The target is a methyltransferase small domain-containing protein from a Marinimicrobia bacterium.

Target sequence: MGSLHGLSVLDIFAGSGILGFEAASRGAAKLTFVDNNRKVIELIKANCYKLGNEVQSNVFCSKWDMFLKQKYQYDIIFADPPYGKIDIAQLTEKCFSSLLNNGRFILESSKRDDIPTGGIIKHYGDTIVTIWTKSV

Starting minibinder: MSEKDRFFLDFIIEFLAIRRRAFKKDPEKAYKELKELVEEYKPYMTDEQKREAAEILREFKKFIEKLKELR

Structure prediction before any mutation:
């Protein structure tokens, strides 16, 4: 039994998809990959055929803000946005509102970004990882 | 969800972020970060969870070795 068993995971700047595929190996029931780059999305789709029938994968070529208008909810949301192109405050607000109870939002950012309050901050060199939990 | 299960979920979440950084950036630094993460969470783990964390470390070391070979 995997530690993410039954959970729904969103990676809203999916890139290679490596995070989502690892989450699948840890028992995640649903994976949603979002990226606005068509080439990235086609690669993710190609690799999703390697996943078994026990995990549901959803792949969207979309901008993050357009995707979040759909109001789907997740247990875990990861965001690793590109430098200087994303309104971090708005991203955080919308991702947090998309969490199920006891869900986690994980943001990777640089030390130069203004990070909203309320999360637990971890420093990995020049990378800051901030984790918010939606309390019941 | 038990308190230990909640801590272990957080451990796995942080591990996933480390794995992505290893793929993109510095695998040796990521391995050091993962070892430190395991030690940080170990006091809050069940025996089964400790076993899973040990497996994660072994798999990650193999992953790191493969990344080095591609370079």
């Amino acid at each position: 039994m995997g530690s993410l068993h039954g959970l729904s995971v969103l990676d809203i700047f999916a890139g290679s998809g490596i995070l989502g595929f690892e989450a699948a190996s840890r028992g995640a029931a649903k994976l949603t990959f979002v990226d606005n780059n068509r080439k990235v999305i086609e690669l993710i789709k190609a690799n999703c055929y390697k996943l078994g029938n026990e995990v549901q994968s959803n792949v969207f070529c979309s901008k993050w803000d357009m995707f979040l208008k759909q109001k789907y909810q997740y247990d875990i949301i990861f965001a690793d946005p590109p430098y200087g192109k994303i309104d971090i405050a708005q991203l955080t607000e919308k991702c947090f509102s998309s969490l199920l109870n006891n869900g986690r939002f994980i943001l990777e950012s640089s030390k130069r970004d203004d990070i909203p309050t309320g999360g637990i901050i971890k420093h990995y060199g020049d990378t800051i990882v901030t984790i918010w939990t939606k309390s019941v | 969800m038990s308190e230990k299960d909640r801590f272990f979920l957080d451990f796995i979440i942080e591990f996933l972020a480390i794995r992505r950084r290893a793929f993109k950036k510095d695998p040796e630094k990521a391995y050091k970060e993962l070892k430190e993460l395991v030690e940080e969470y170990k006091p809050y783990m069940t025996d089964e969870q400790k076993r899973e964390a040990a497996e994660i470390l072994r798999e990650f070391k193999k992953f790191i070795e493969k990344l080095k070979e591609l370079r």

Every structure and every effect of a mutation below is inferred from computation, not measured.

## Mutant 1

Q: Could you tell me whether L9M, R20Q and R21K lose or gain affinity relative to the starting design, our first incumbent?

A: They lose a lot of predicted affinity. Binder Q20 gives up arginine's salt bridge to target D11, and K21 trades a bridge to target E108 for one to D80. Closer packing by binder M9 apparently cannot compensate.

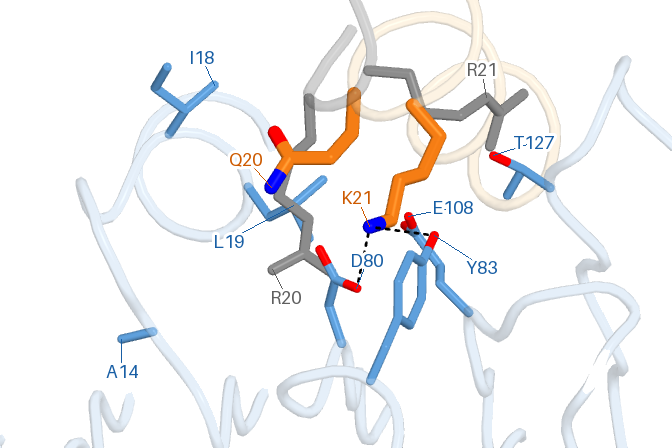
R20Q and R21K near target L19, D80 and E108, with old side chains gray, new ones orange and target residues blue. Throughout, dashed lines are the polar contacts of just the one model drawn; the text goes by what most predictions agree on, which may be fewer bonds.

## Mutant 2

Q: Does binding rise after E14S, R19S and R20Q?

A: No, predicted binding falls sharply. These neutral replacements strip the binder's first helix of salt bridges to target K122, E22 and D11, respectively. A hydrogen bond from Q20 to target D80 seems a poor substitute.

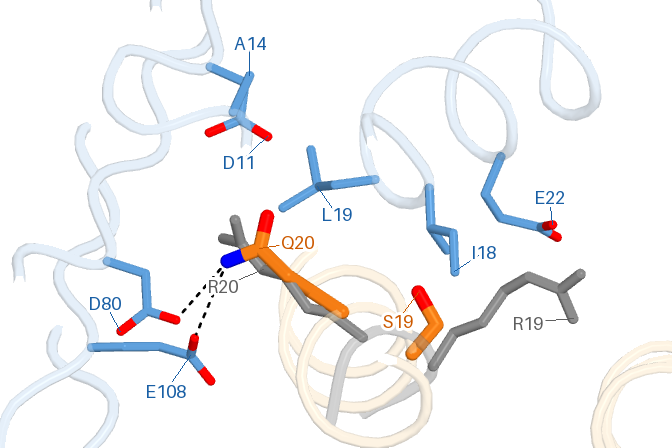
R20Q and R19S near target D11, E22 and D80.

## Mutant 3

Q: True or false: R6V, F8T and L16M would boost affinity?

A: False; modelled affinity drops steeply. Binder T8 loses phenylalanine's contact with target S3. M16 keeps leucine's target partners, L19, E22, A23 and F78, and adds L4 and R26, so touching more residues is no guarantee of improvement.

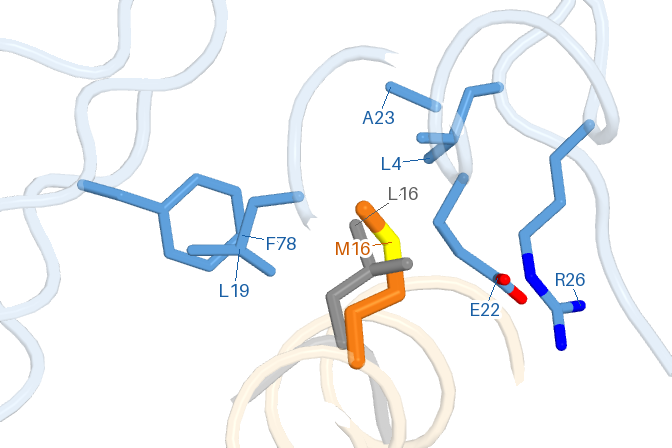
L16M among target L19, A23 and F78.

## Mutant 4

Q: Say we introduce R6K, F15Y and L16R. Gain, loss or no real change?

A: A large predicted loss. The binder cannot be placed reliably, leaving no contacts to read. Plausibly, charged arginine is unwelcome in the greasy spot that binder L16 fills.

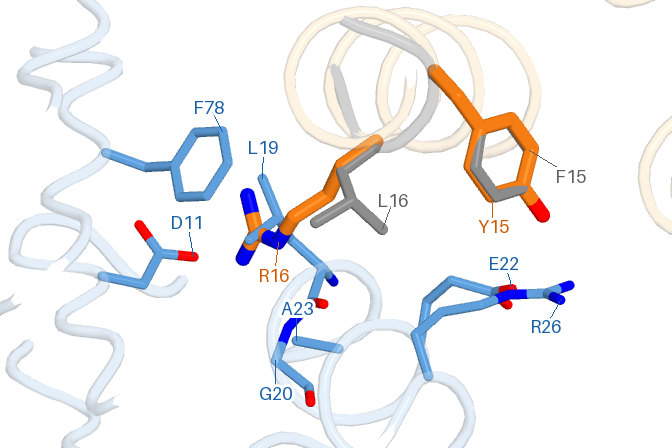
L16R and F15Y laid onto the earlier design's pose, near target L19, E22 and F78.

## Mutant 5

Q: Do L9E, L16R and R21Y lose or gain affinity against the incumbent?

A: They lose heavily in the prediction. Again no dependable pose emerges. Likely causes include swapping leucines for charges and removing binder R21, the salt-bridge partner of target E108.

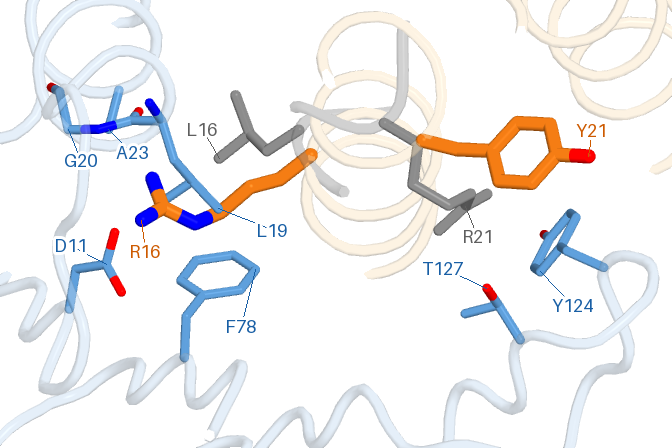
L16R and R21Y laid onto the earlier design's pose, near target L19, F78 and Y124.

## Mutant 6

Q: Does binding rise with I13V and I56D?

A: No, it is predicted to fall. The shorter V13 still touches target I76, F78 and I106 but no longer reaches R104. On the binder's third helix, D56 replaces packing against target R26 with a salt bridge, which may not repay the lost nonpolar contact.

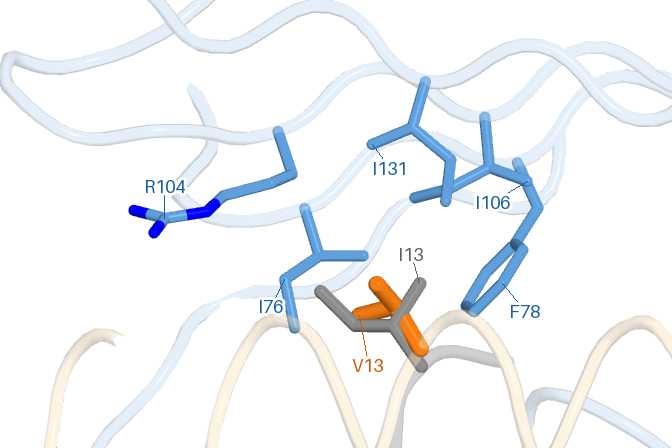
I13V beside target I76, F78, R104 and I106.

## Mutant 7

Q: True or false: D10W, I12Y and F23L would strengthen binding?

A: False; computed affinity plunges. The binder adopts a different pose. Position 10 abandons its salt bridge to target R104 and puts tryptophan where binder L16 normally sits. Position 12 moves from target S3 and L4 to K122 and I131, while binder L23 loses target I18.

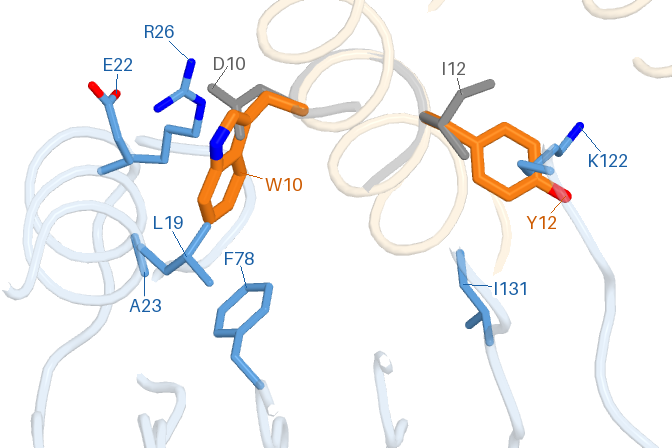
D10W and I12Y near target L19, F78 and K122, with the old binder laid onto the new pose.

## Mutant 8

Q: Suppose we make L16V and F23Y. Gain, loss or little change?

A: A large modelled loss. Binder Y23 retains contact with target I18, but V16 falls short of target A23. Valine may underfill the site, and its branching near the backbone suits helices less well.

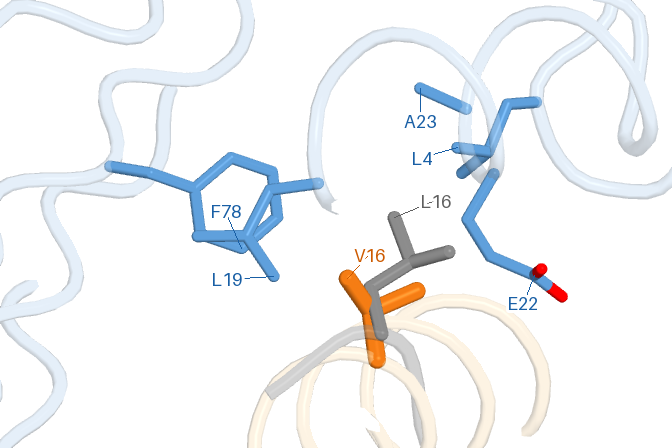
L16V near target L19, A23 and F78.

## Mutant 9

Q: Would R6L, L16E and F63Y lose or gain affinity?

A: They lose much of the predicted affinity. With no trustworthy pose, the cause is uncertain, but glutamate at binder position 16 would face both hydrophobic side chains and the like charge of target E22.

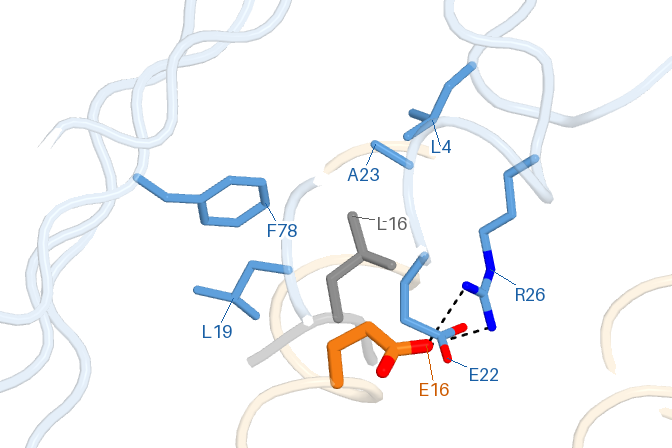
L16E with target L19, E22 and F78.

## Mutant 10

Q: Does binding improve after K24I, E52M and E59R?

A: No, expected binding falls a long way, and the pose becomes uncertain. The original residues make polar contacts with target D80, S3 and R26, respectively. Removing them could explain the result, especially as binder R59 would face another arginine.

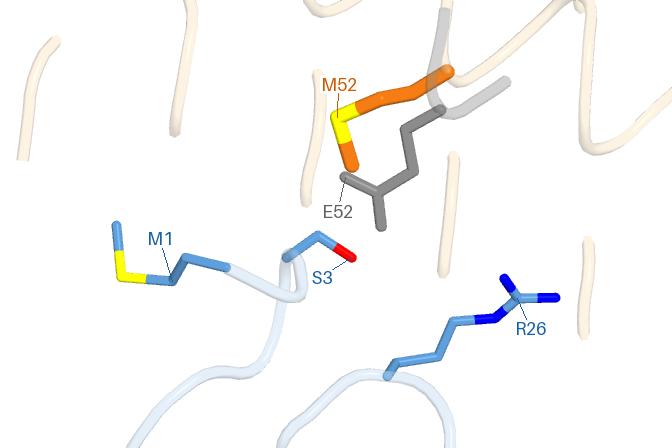
E52M with target M1, S3 and R26.

## Mutant 11

Q: True or false: R19K and E33F would boost affinity?

A: True, predicted affinity goes up, and this becomes the incumbent. Binder K19 preserves the salt bridge to target E22. On the second helix, F33 meets target Y124 as glutamate did, perhaps offering that ring a better nonpolar partner. Binder A17 and I18 also gain contacts with target V129 and Y124, respectively. Neither mutation can claim the credit alone.

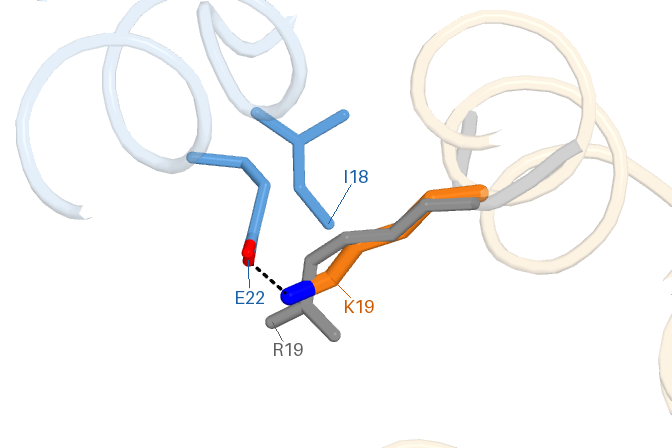
R19K beside target I18 and E22.

## Mutant 12

Q: Say we add E14A and E59H. Gain, loss or no real change?

A: A predicted loss. Binder A14 forfeits the salt bridge to target K122, the hydrogen bond to Y124 and the packing against I131. Binder H59 also lets go of target R26.

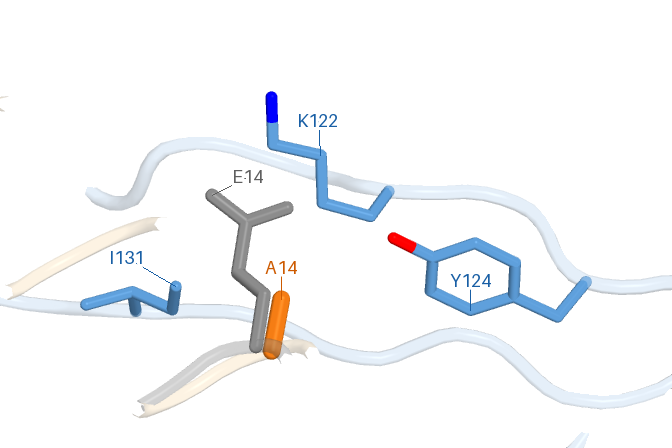
E14A near target K122, Y124 and I131.

## Mutant 13

Q: Can you tell whether F33W and I56E lose or gain affinity?

A: They lose modelled affinity. Binder W33 extends from target Y124 to G125, and E56 exchanges packing for a salt bridge with target R26. Neither looks harmful locally, though binder F15 and K19 lose packing against target E22 and I18, respectively.

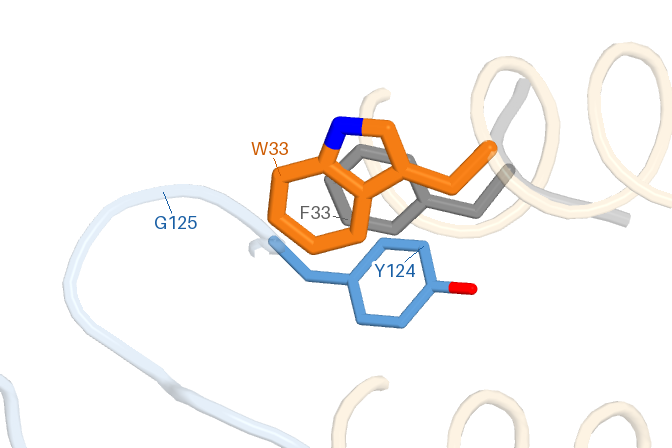
F33W against target Y124 and G125.

## Mutant 14

Q: Does binding rise after E14F, A17V and K19Y?

A: No, predicted binding stays about flat, so the incumbent stands. Binder F14 adds contact with target V129, and V17 with target F78 and E108. That packing may offset the lost salt bridges to target K122 and E22.

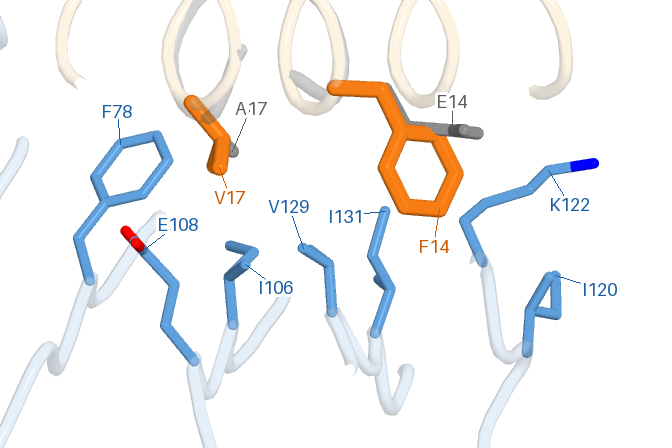
E14F and A17V near target F78, K122, V129 and I131.

## Mutant 15

Q: True or false: L16I and I56Y would raise affinity?

A: False; computed affinity goes far down. Binder Y56 stays against target R26, but I16 loses target F78 and touches R26 instead. Isoleucine matches leucine in size, which suggests that shape matters here.

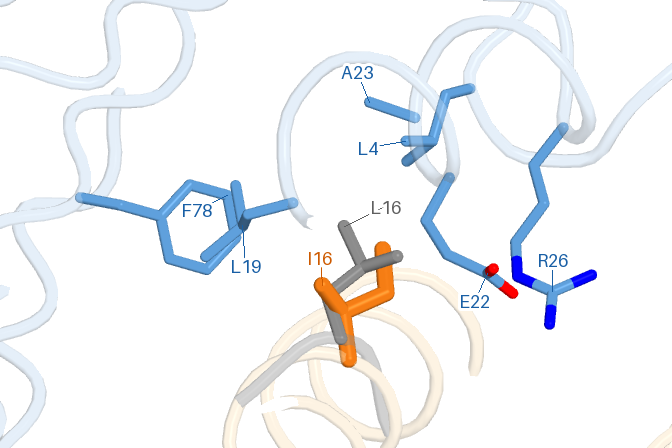
L16I among target L19, R26 and F78.

## Mutant 16

Q: Suppose we build in I12T, E14F and K24E. Gain, loss or little change?

A: A predicted gain, and all three carry forward. Binder T12 keeps its packing against target S3 and L4 and adds a hydrogen bond to S3. Binder F14 trades its salt bridge for a broad contact across target I120, K122, V129 and I131. Binder E24 hydrogen-bonds to target S16, although target D80, formerly a partner, is now a nearby like charge. The individual contributions cannot be separated.

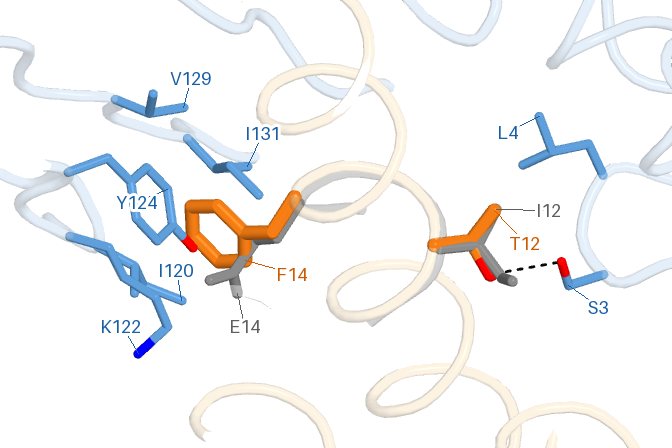
E14F and I12T with target S3, L4, I120, V129 and I131.

## Mutant 17

Q: Do L16I and A17V lose or gain affinity against the new incumbent?

A: They lose predicted affinity. Binder I16 slips off target A23 and F78. Although V17 reaches target F78, binder I13 loses it, hinting that the helix sits less snugly.

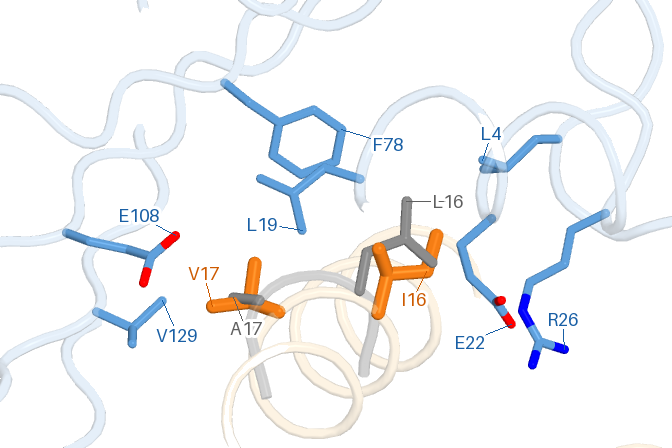
L16I and A17V near target L19, F78 and V129.

## Mutant 18

Q: Does binding rise with A17V, K19F and E40K?

A: No, modelled binding falls sharply. Binder V17 again adds packing, but F19 cannot form a salt bridge with target E22, and binder K40 loses the bridge to target K122, which it may now repel.

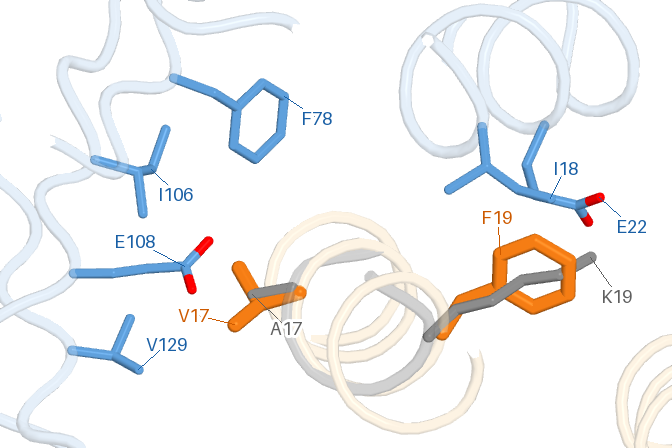
A17V and K19F near target I18, E22, F78 and V129.

## What this target wants

The best design is mutant 16, which carries I12T, E14F, R19K, K24E and E33F. It has a confidently modelled interface and is predicted to bind far better than the start.

Final sequence: MSEKDRFFLDFTIFFLAIKRRAFEKDPEKAYKFLKELVEEYKPYMTDEQKREAAEILREFKKFIEKLKELR

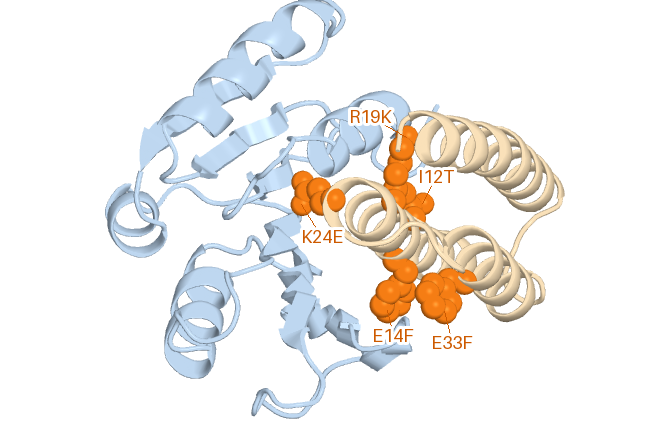
The final complex, with the target pale blue, the binder pale orange and side chains that differ from the start as orange spheres.

The predictions favor a hydrophobic core on the binder's first helix, with I13 against target I76, F78 and I106, and L16 against target L19, A23 and F78. Every mutant that replaces L16 does worse, though each carries other mutations too. Beside this core, the favored combination has phenylalanines at binder positions 14 and 33, facing the target's I131 patch and Y124, and hydrogen-bonding side chains at 12 and 24, facing target S3 and S16.

Around these, the predictions favor complementary charges: positive at binder 19 and 20 for target E22 and D11, and negative at binder 10, 40 and 59 for target R104, K122 and R26. They argue against charge or altered shape at binder 16, against replacing binder I56, and against surrendering a salt bridge without gaining packing or hydrogen bonds in return.